Design review of a minibinder for a Streptomyces protein arginine N-methyltransferase domain-containing protein

The binder covers a long helix near the N-terminus of the target, a Streptomyces protein arginine N-methyltransferase domain-containing protein, along with nearby loops and a stretch of strands near the C-terminus. The helix presents mostly leucine, alanine and methionine, while the rest of the site mixes aromatic, polar and charged side chains. Every structure and outcome here reflects how a prediction model sees the interface, and none is a laboratory measurement.

Target sequence: MPTNGSPYRLGAALLESLAQEMSALAEQASALLRTPPESLSLDADISTQIVRRNVPRWHFAMLNDTERNEALVAALERGIPAGATVLDIGSGSGLLAMAAARAGASRVFTCEMNPLLAEVARNVVDAHGLTDVITVISKPSTALDAGRDLGGPVDVLVSEIVDCGLIGEGLLPSVRHAREHLLAPDGIMLPSAARLYGKLVNSEAVLKLNQVTTVSGFDVSLMNTLATRSHFPVRLDTWPHRFLSEAAPVLGFDLARDALEPGERSLEFLATADGEAQALVVWFELDMGNGIVLSNPLDNPRSHWMPGWVPLEKPVLTKAGETASLRLRWSDFTLRVSL

Starting binder, 94 residues: GKVDIEELENLFEELQNMDPGEVVSFLKLQIKFQRKMADAFREMAESDYSKEDIKKVVKLAYKYRRFNAKVNGEPYYDDLDGDDFDEFFDQVFG

The predicted pose of the binder on its target:
Amino acid sequence: MPTNGSPYRLGAALLESLAQEMSALAEQASALLRTPPESLSLDADISTQIVRRNVPRWHFAMLNDTERNEALVAALERGIPAGATVLDIGSGSGLLAMAAARAGASRVFTCEMNPLLAEVARNVVDAHGLTDVITVISKPSTALDAGRDLGGPVDVLVSEIVDCGLIGEGLLPSVRHAREHLLAPDGIMLPSAARLYGKLVNSEAVLKLNQVTTVSGFDVSLMNTLATRSHFPVRLDTWPHRFLSEAAPVLGFDLARDALEPGERSLEFLATADGEAQALVVWFELDMGNGIVLSNPLDNPRSHWMPGWVPLEKPVLTKAGETASLRLRWSDFTLRVSL
Amino acid sequence: GKVDIEELENLFEELQNMDPGEVVSFLKLQIKFQRKMADAFREMAESDYSKEDIKKVVKLAYKYRRFNAKVNGEPYYDDLDGDDFDEFFDQVFG
């Protein structure tokens, strides 16, 4: 917060921005209450404004990602024992839940917190005659009780809840909770392991998506106080860039056995060029069992996932043939990389 | 008015444990929480609250953003949790 005599008070401005955000959310929720509940049915006309606010368009890109869908369906068909009970976290459309049922699951529970998506999923499940097997639950997985909600611990956990940096959608806390409270002893996890890989990169163009200095003769670098410090998605192949290292492991979890807690580790990258590294570009691999790996590699433009851009806290100079040593710190949702 | 931080924390905990498919009850609780949070932020912007108390309520708002994004089926790319939040808070509130 700017102090006495300052023309700008950053702390007070943040508090007012948060107040305005909360007020806007309350008005939105109040408007929904004034709409009769039956008007929120997916069989009725839903105003474009409600749909735009509540159904992100990238759901369609995900559902049309043929390679992703084929890999996930194959993994469920090969990995789910006949008669198993299954919990599917965050499927959205019901696709994975229906694939689990087709694989021979006796019961499938799928979590979808978005009420509009949950209602679509219920209608899709009903249209396939699967309501006696599949239950759509409108709760976050971390609020589920195994006895009350699932009829006991499940045999299989399906948890495809990854973003461009692996952990940004809550993979760690969700799997940690489900493993402890919702999955039977010796239950099957799909995925069973997750890995994040990265390369050191230079791109002035991508850096400018998150950093500024001088604009038209004005120093506006104070804007960088608002810059993102963790990973964000970038369509890297649409921007000029140079890779400065070979690929190396960044982060990895055995989802069945690891603590899945915040931590830190050393990273080492073999430099392939002299330059100034400004970020890691990252991509993941999920071990779905039975030889199936789900990934967003840098050379697949058909993937609906974009690579992740992880800003370095400070640029790092590389020399071809030498190892650059960095430190990763991660939380439940974020990645920070520094020298 | 004086900000009741414990009430805000209890309301958020109640929201986290509620079924969003119970649409009317969930929306009513959300509106109550959101309005009280807005009032709290305006009060703290105009009055002399400790940094520790401000931090609690700001942290609660960031946790609520993440929760709300999940309810709306949206990806969430906010990098403010754990130590990152503490550093951001210290930069903004000195």

At the start, binder helix 2 lies along the target helix from L15 to L33. Helix 3 meets both that helix and target M113, and the following loop and helix 4 reach target R229 and the region from S331 to R336. Each round edits the baseline, meaning the best design so far.

Round 1 tries L27I/R35L/A45S/R65N and scores below the baseline, which stays as it is. Binder N65 cannot keep the arginine's salt bridge with target E21, and L35 trades a hydrogen bond to target S30 for contact with A26. I27 keeps the same partners, and S45 adds a backbone hydrogen bond with target M1. The lost arginine interactions are the likeliest cost, though neither is tested alone.

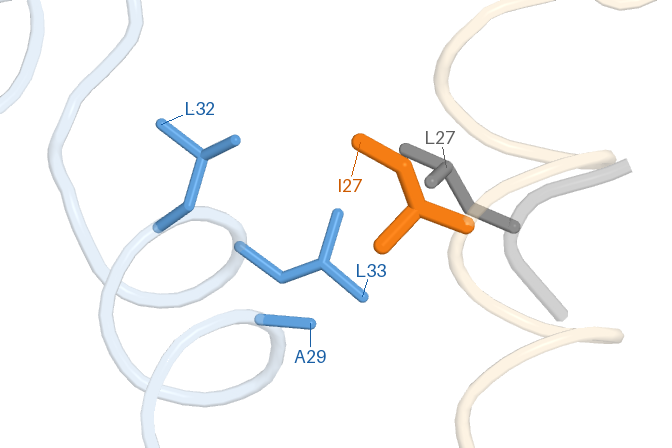
L27I beside target A29, L32 and L33, with the old side chain gray, the new one orange and target residues blue. These views use one predicted model apiece and draw its polar contacts as dashes; the text counts only contacts that most of the models share.

With P75D/D79W in round 2, predicted affinity increases, and the pair enters the baseline. The contacts do not explain the gain. Binder D75 only grazes target W58, where the proline rested, and W79 finds no stable partner. Neighbouring loop residues also lose their contacts with target P56, H59 and P233.

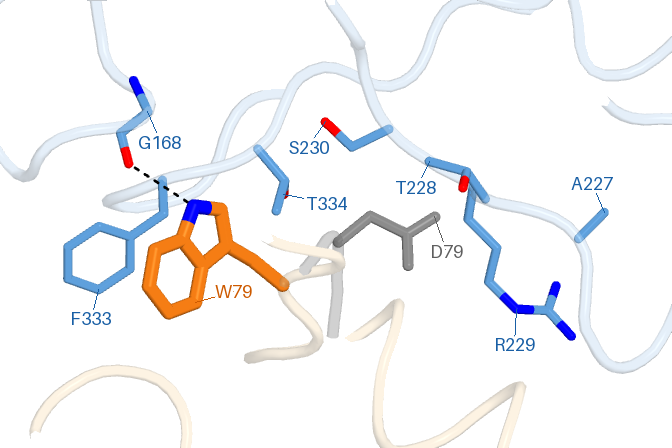
D79W with surrounding target residues, including G168, S230, F333 and T334.

Round 3, Y62H/L80S, scores far below the baseline and is dropped. Binder Y62 and L80 only brush target L14 and R229, respectively, yet the variant cannot be placed reliably on the target. Both replacements are smaller and more polar, so they may weaken the binder's own packing.

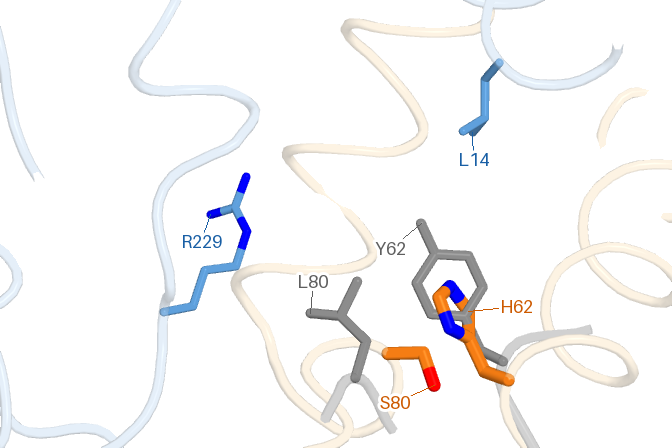
Y62H/L80S near target L14 and R229, with the variant laid onto the earlier design's pose.

Round 4 brings P20A/M44F/G73S/V92I, and predicted affinity decreases sharply, so the baseline stands. Before the edits, binder P20 rests on target P115, M44 on L15, and V92 on L10 and L14, while G73 makes only marginal contact. Afterwards the binding position is too uncertain to read contacts from. A rigid ring replacing flexible methionine could crowd target L15, but that is conjecture.

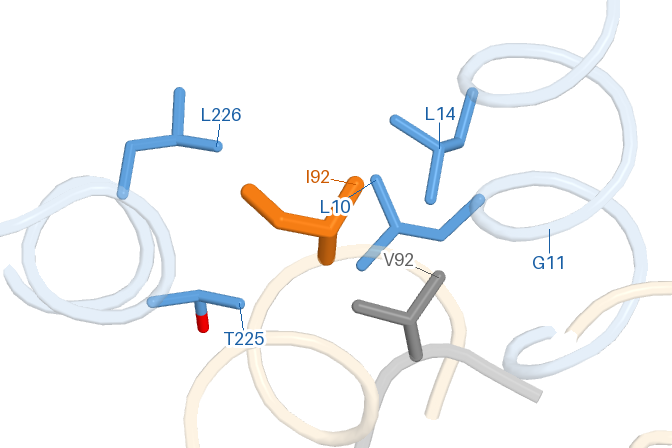
V92I near target L10, G11 and L14, with the variant superimposed on the earlier design's pose.

In round 5, P20A/I31V/G73S/D84F scores above the baseline and replaces it. Binder F84 gives up the aspartate's salt bridge with target R336 and hydrogen bond to T334, and lies across R329, W330, S331, T334 and R336. An aromatic ring plausibly suits this patch because arginines offer flat faces and aliphatic stems as well as charge. Binder A20 forms a backbone hydrogen bond with target S138, and S73 bonds to target W58 and H59. The smaller V31 keeps target A29 but loses S30 and L33. No single edit can take the credit, although P20A/G73S is evidently tolerable, which turns suspicion for round 4 toward M44F or V92I.

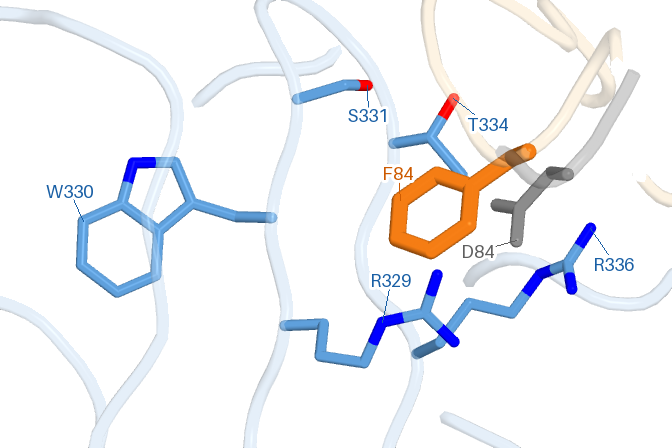
D84F against target R329, W330, S331, T334 and R336.

Round 6 adds A45L/Q91E, predicted affinity increases, and both edits are carried forward. Binder A45 reached only target L15, whereas leucine also covers A12 and E16. E91 turns a hydrogen bond with target R229 into a salt bridge. Wider nonpolar coverage, charge pairing or both may outweigh the contacts that binder R42 and Y77 lose with target A19 and P233.

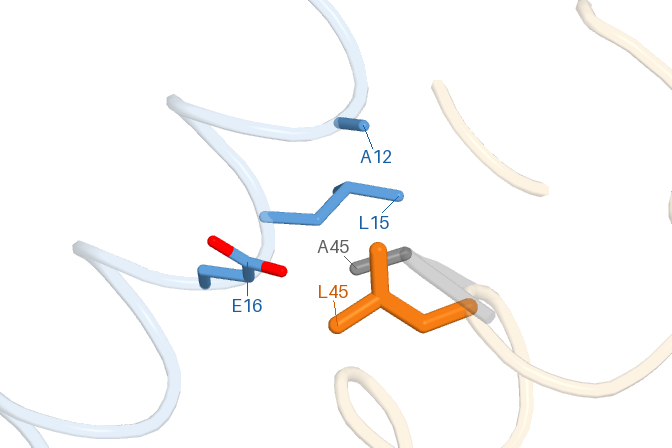
A45L beside target A12, L15 and E16.

Q34E/V92I, in round 7, scores below the baseline and is set aside. Binder E34 keeps the glutamine's contacts with target M22, L25 and A26, including a hydrogen bond to the A26 backbone, but it brings a charge into largely nonpolar surroundings. I92 holds target L10 and loses L14. Either change could account for the decline.

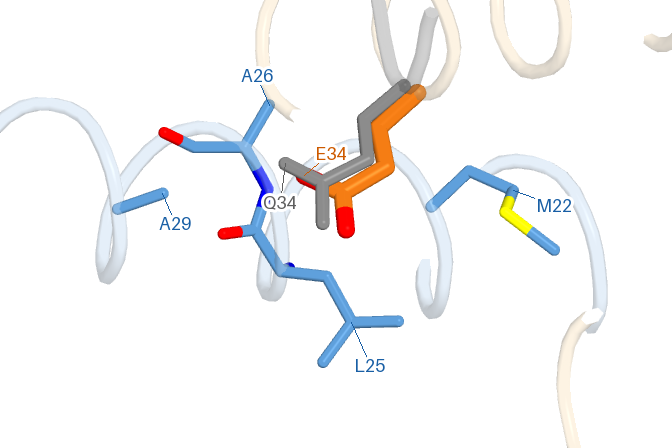
Q34E among target M22, L25, A26 and A29.

Round 8 tests W79D/V92I, which scores level with the baseline and is not adopted. Binder W79 by now touches target F333 and hydrogen-bonds to the G168 backbone, while D79 instead bonds through its own backbone to target S230. I92 again loses target L14, as contacts with S138, L15 and P233 appear elsewhere. Unless these effects cancel, V92I is mild, which points toward M44F in round 4 and Q34E in round 7.

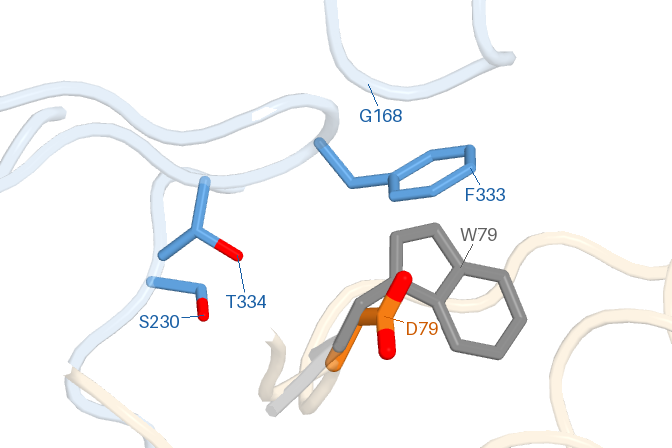
W79D near target G168, S230, F333 and T334.

For Q34E/R35E in round 9, predicted affinity decreases, and the baseline is kept. Binder E34 again preserves its contacts, but E35 loses the hydrogen bond to target S30 and scarcely reaches A26. As in round 1, removing R35 accompanies a decline, although the charge at position 34 may contribute here.

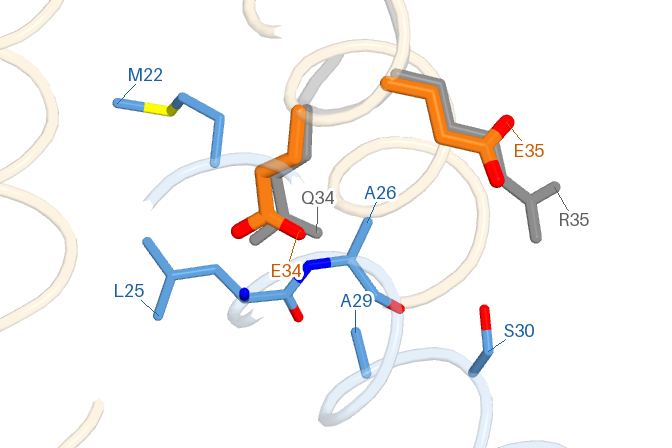
Q34E/R35E along target M22, L25, A26, A29 and S30.

Round 10, R35Q/F41V/D81S/V92S, scores far below the baseline and is discarded. Binder Q35 loses target S30, V41 no longer reaches L18, and S92 leaves L14. Binder D81 had hydrogen-bonded to target S331 and T334 and to the backbone of D332 and F333, and serine keeps none of that network. The smaller side chains probably weaken several anchors together, so their shares cannot be separated.

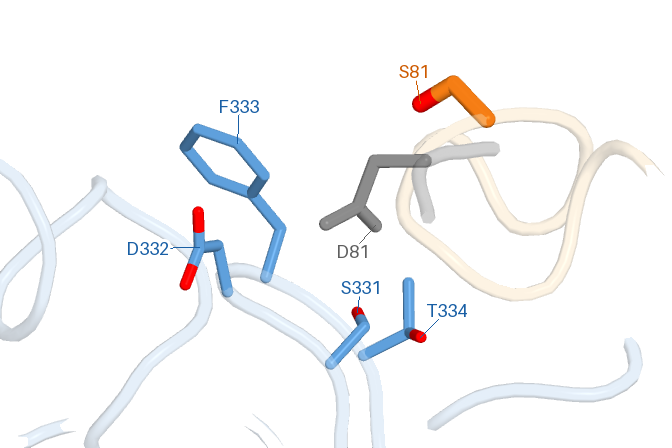
D81S beside target S331, D332, F333 and T334.

Round 11 combines Q34E/E46V, and predicted affinity decreases steeply, so neither edit is kept. Binder E34 has the same partners as the glutamine, and position 46 has no lasting target contact with either side chain. Farther away, binder W79 loses target F333 and D81 loses its bond to T334. A partly buried charge and valine's poor fit to helices might add up, but the local contacts do not explain so large a fall.

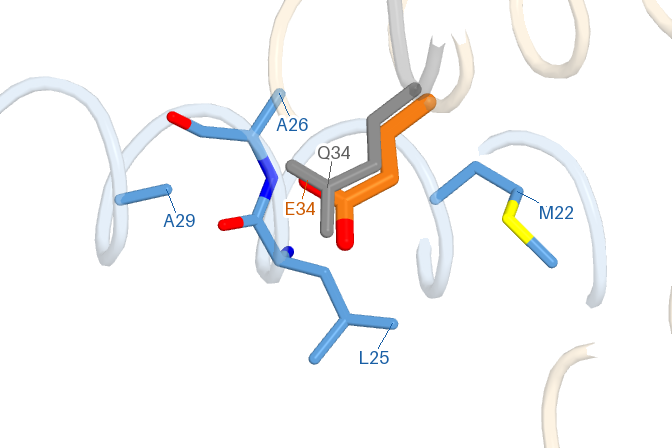
Q34E with target M22, L25, A26 and A29.

In round 12, V71T/Y76F scores below the baseline, which remains in place. Binder T71 loses the backbone hydrogen bond that V71 made to target N114. F76 gains contact with target F232, while W79 slips off F333. The new aromatic contact apparently does not make up for the disturbance where helix 3 runs into the loop.

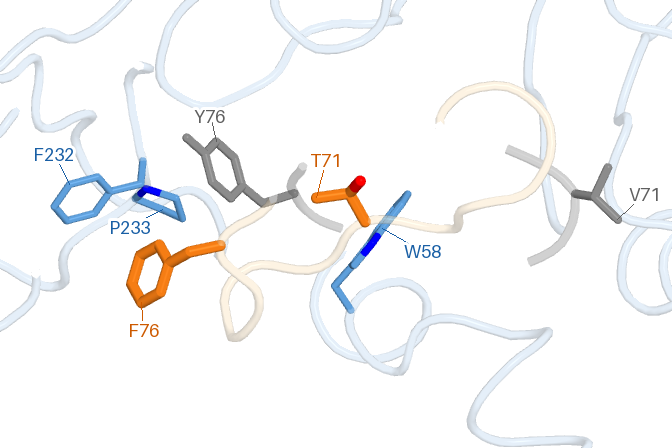
V71T/Y76F near target W58, F232 and P233, with the old binder laid onto the new pose.

L27N/Y76N leaves predicted affinity about unchanged in round 13 and is not taken up. Binder L27 covers target A29, L32 and L33, whereas asparagine touches only L33. Neither Y76 nor N76 holds a steady contact. Full nonpolar coverage at this end of the target helix therefore seems dispensable.

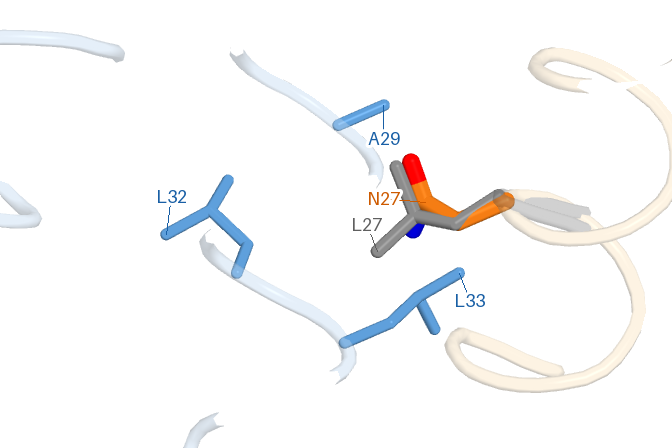
L27N beside target A29, L32 and L33.

Round 14 tries W79H/E91D and roughly ties with the baseline, which is retained. Binder H79 loses the hydrogen bond to target G168 but sits against G168, F333 and T334. D91 keeps the salt bridge with target R229. The result suggests that a smaller ring and a shorter acid can do much the same work.

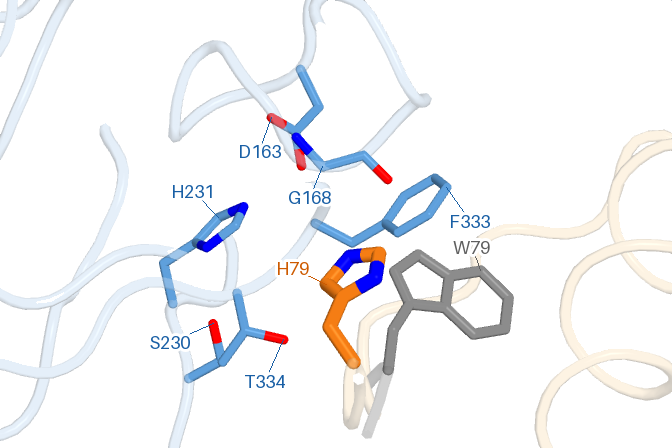
W79H with nearby target residues, including G168, F333 and T334.

With F67W/V71F, round 15 scores far below the baseline, and both edits are dropped. Binder W67 still rests on target M113, and F71 spreads over M113, N114 and P115. However, the hydrogen bonds to target N114 from the backbone at position 71 and from binder S73 both disappear. The added bulk may prevent a close polar fit, echoing the bond lost in round 12.

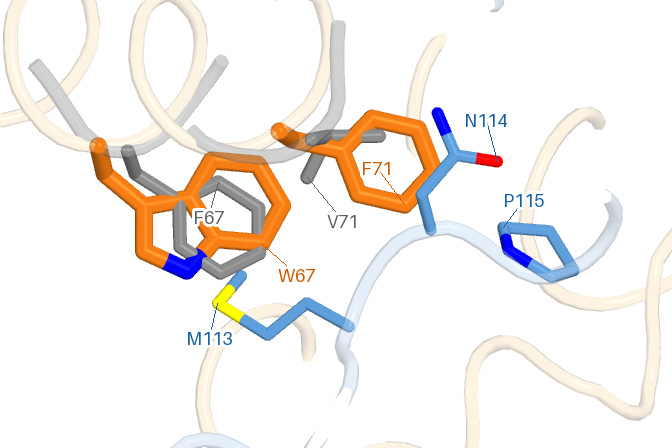
F67W/V71F against target M113, N114 and P115.

Round 16 introduces L45Y/A61V/R66V/F93L, and predicted affinity decreases greatly, leaving the baseline intact. There, binder L45 and F93 both touch target L15, A61 meets L18, and R66 lies on F333. The variant has no dependable placement, so its contacts are unknown. Crowding at positions 45 and 61 or lost packing at 66 and 93 are possible causes.

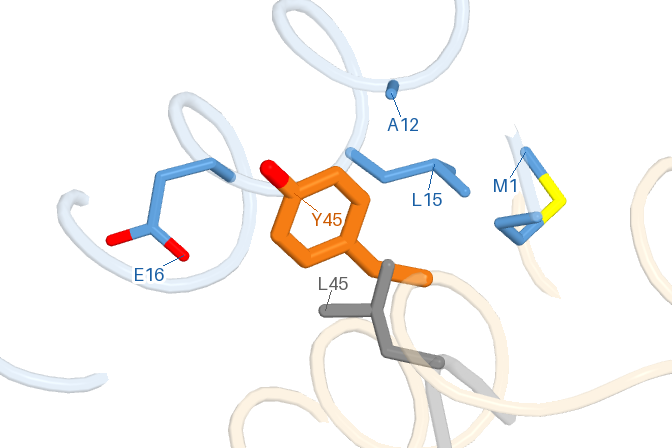
L45Y near target M1, A12, L15 and E16.

Round 17, Q34L/R65H, scores far below the baseline and is not kept. Binder L34 retains contact with target M22, L25 and A26 but cannot hydrogen-bond to the A26 backbone. H65 replaces the salt bridge with target E21 by a hydrogen bond. The binder shifts, and its Y64, S73 and W79 lose interactions with target M22, N114 and F333, respectively. The original polar pairings may help fix its position along the helix.

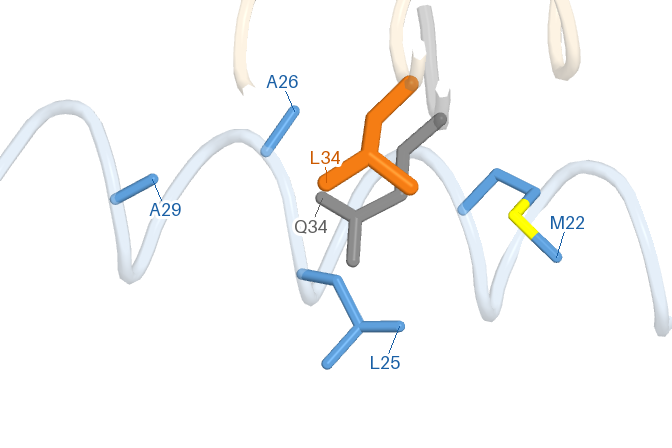
Q34L among target M22, L25, A26 and A29.

The best design is the one from round 6, which carries P20A/I31V/A45L/G73S/P75D/D79W/D84F/Q91E. It scores far above the starting binder, and its interface is predicted with confidence.

Final sequence: GKVDIEELENLFEELQNMDAGEVVSFLKLQVKFQRKMADAFREMLESDYSKEDIKKVVKLAYKYRRFNAKVNSEDYYDWLDGDFFDEFFDEVFG

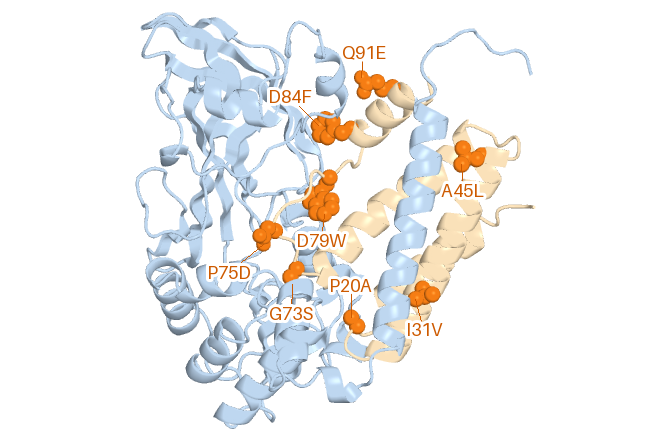
The final complex, with the target pale blue, the binder pale orange and side chains that differ from the start as orange spheres.

The predictions favor nonpolar coverage of the target helix from L10 to M22, supplied by binder F41, L45, V92 and F93 among others. Alongside it they favor a neutral hydrogen-bonding glutamine at binder position 34 and arginines at 35 and 65, facing target S30 and E21. Elsewhere, the preferred binder has an aspartate at 81 for the target's S331 to T334 turn, an aromatic ring at 84 on the adjacent strands, and an acid of either length at 91 for target R229. Compact residues at 71 and 73 keep the hydrogen bonds to target N114, while binder positions 27 and 79 appear more permissive.

Because all edits came in groups, these preferences are inferences. On that footing, the predictions disfavor an acid or a leucine at binder position 34, removal of the arginines at 35 and 65, and shrinking F41 and D81. They also argue against larger aromatic side chains at 44, 45, 67 and 71, and against smaller polar replacements for Y62 and L80, even though those two hardly meet the target.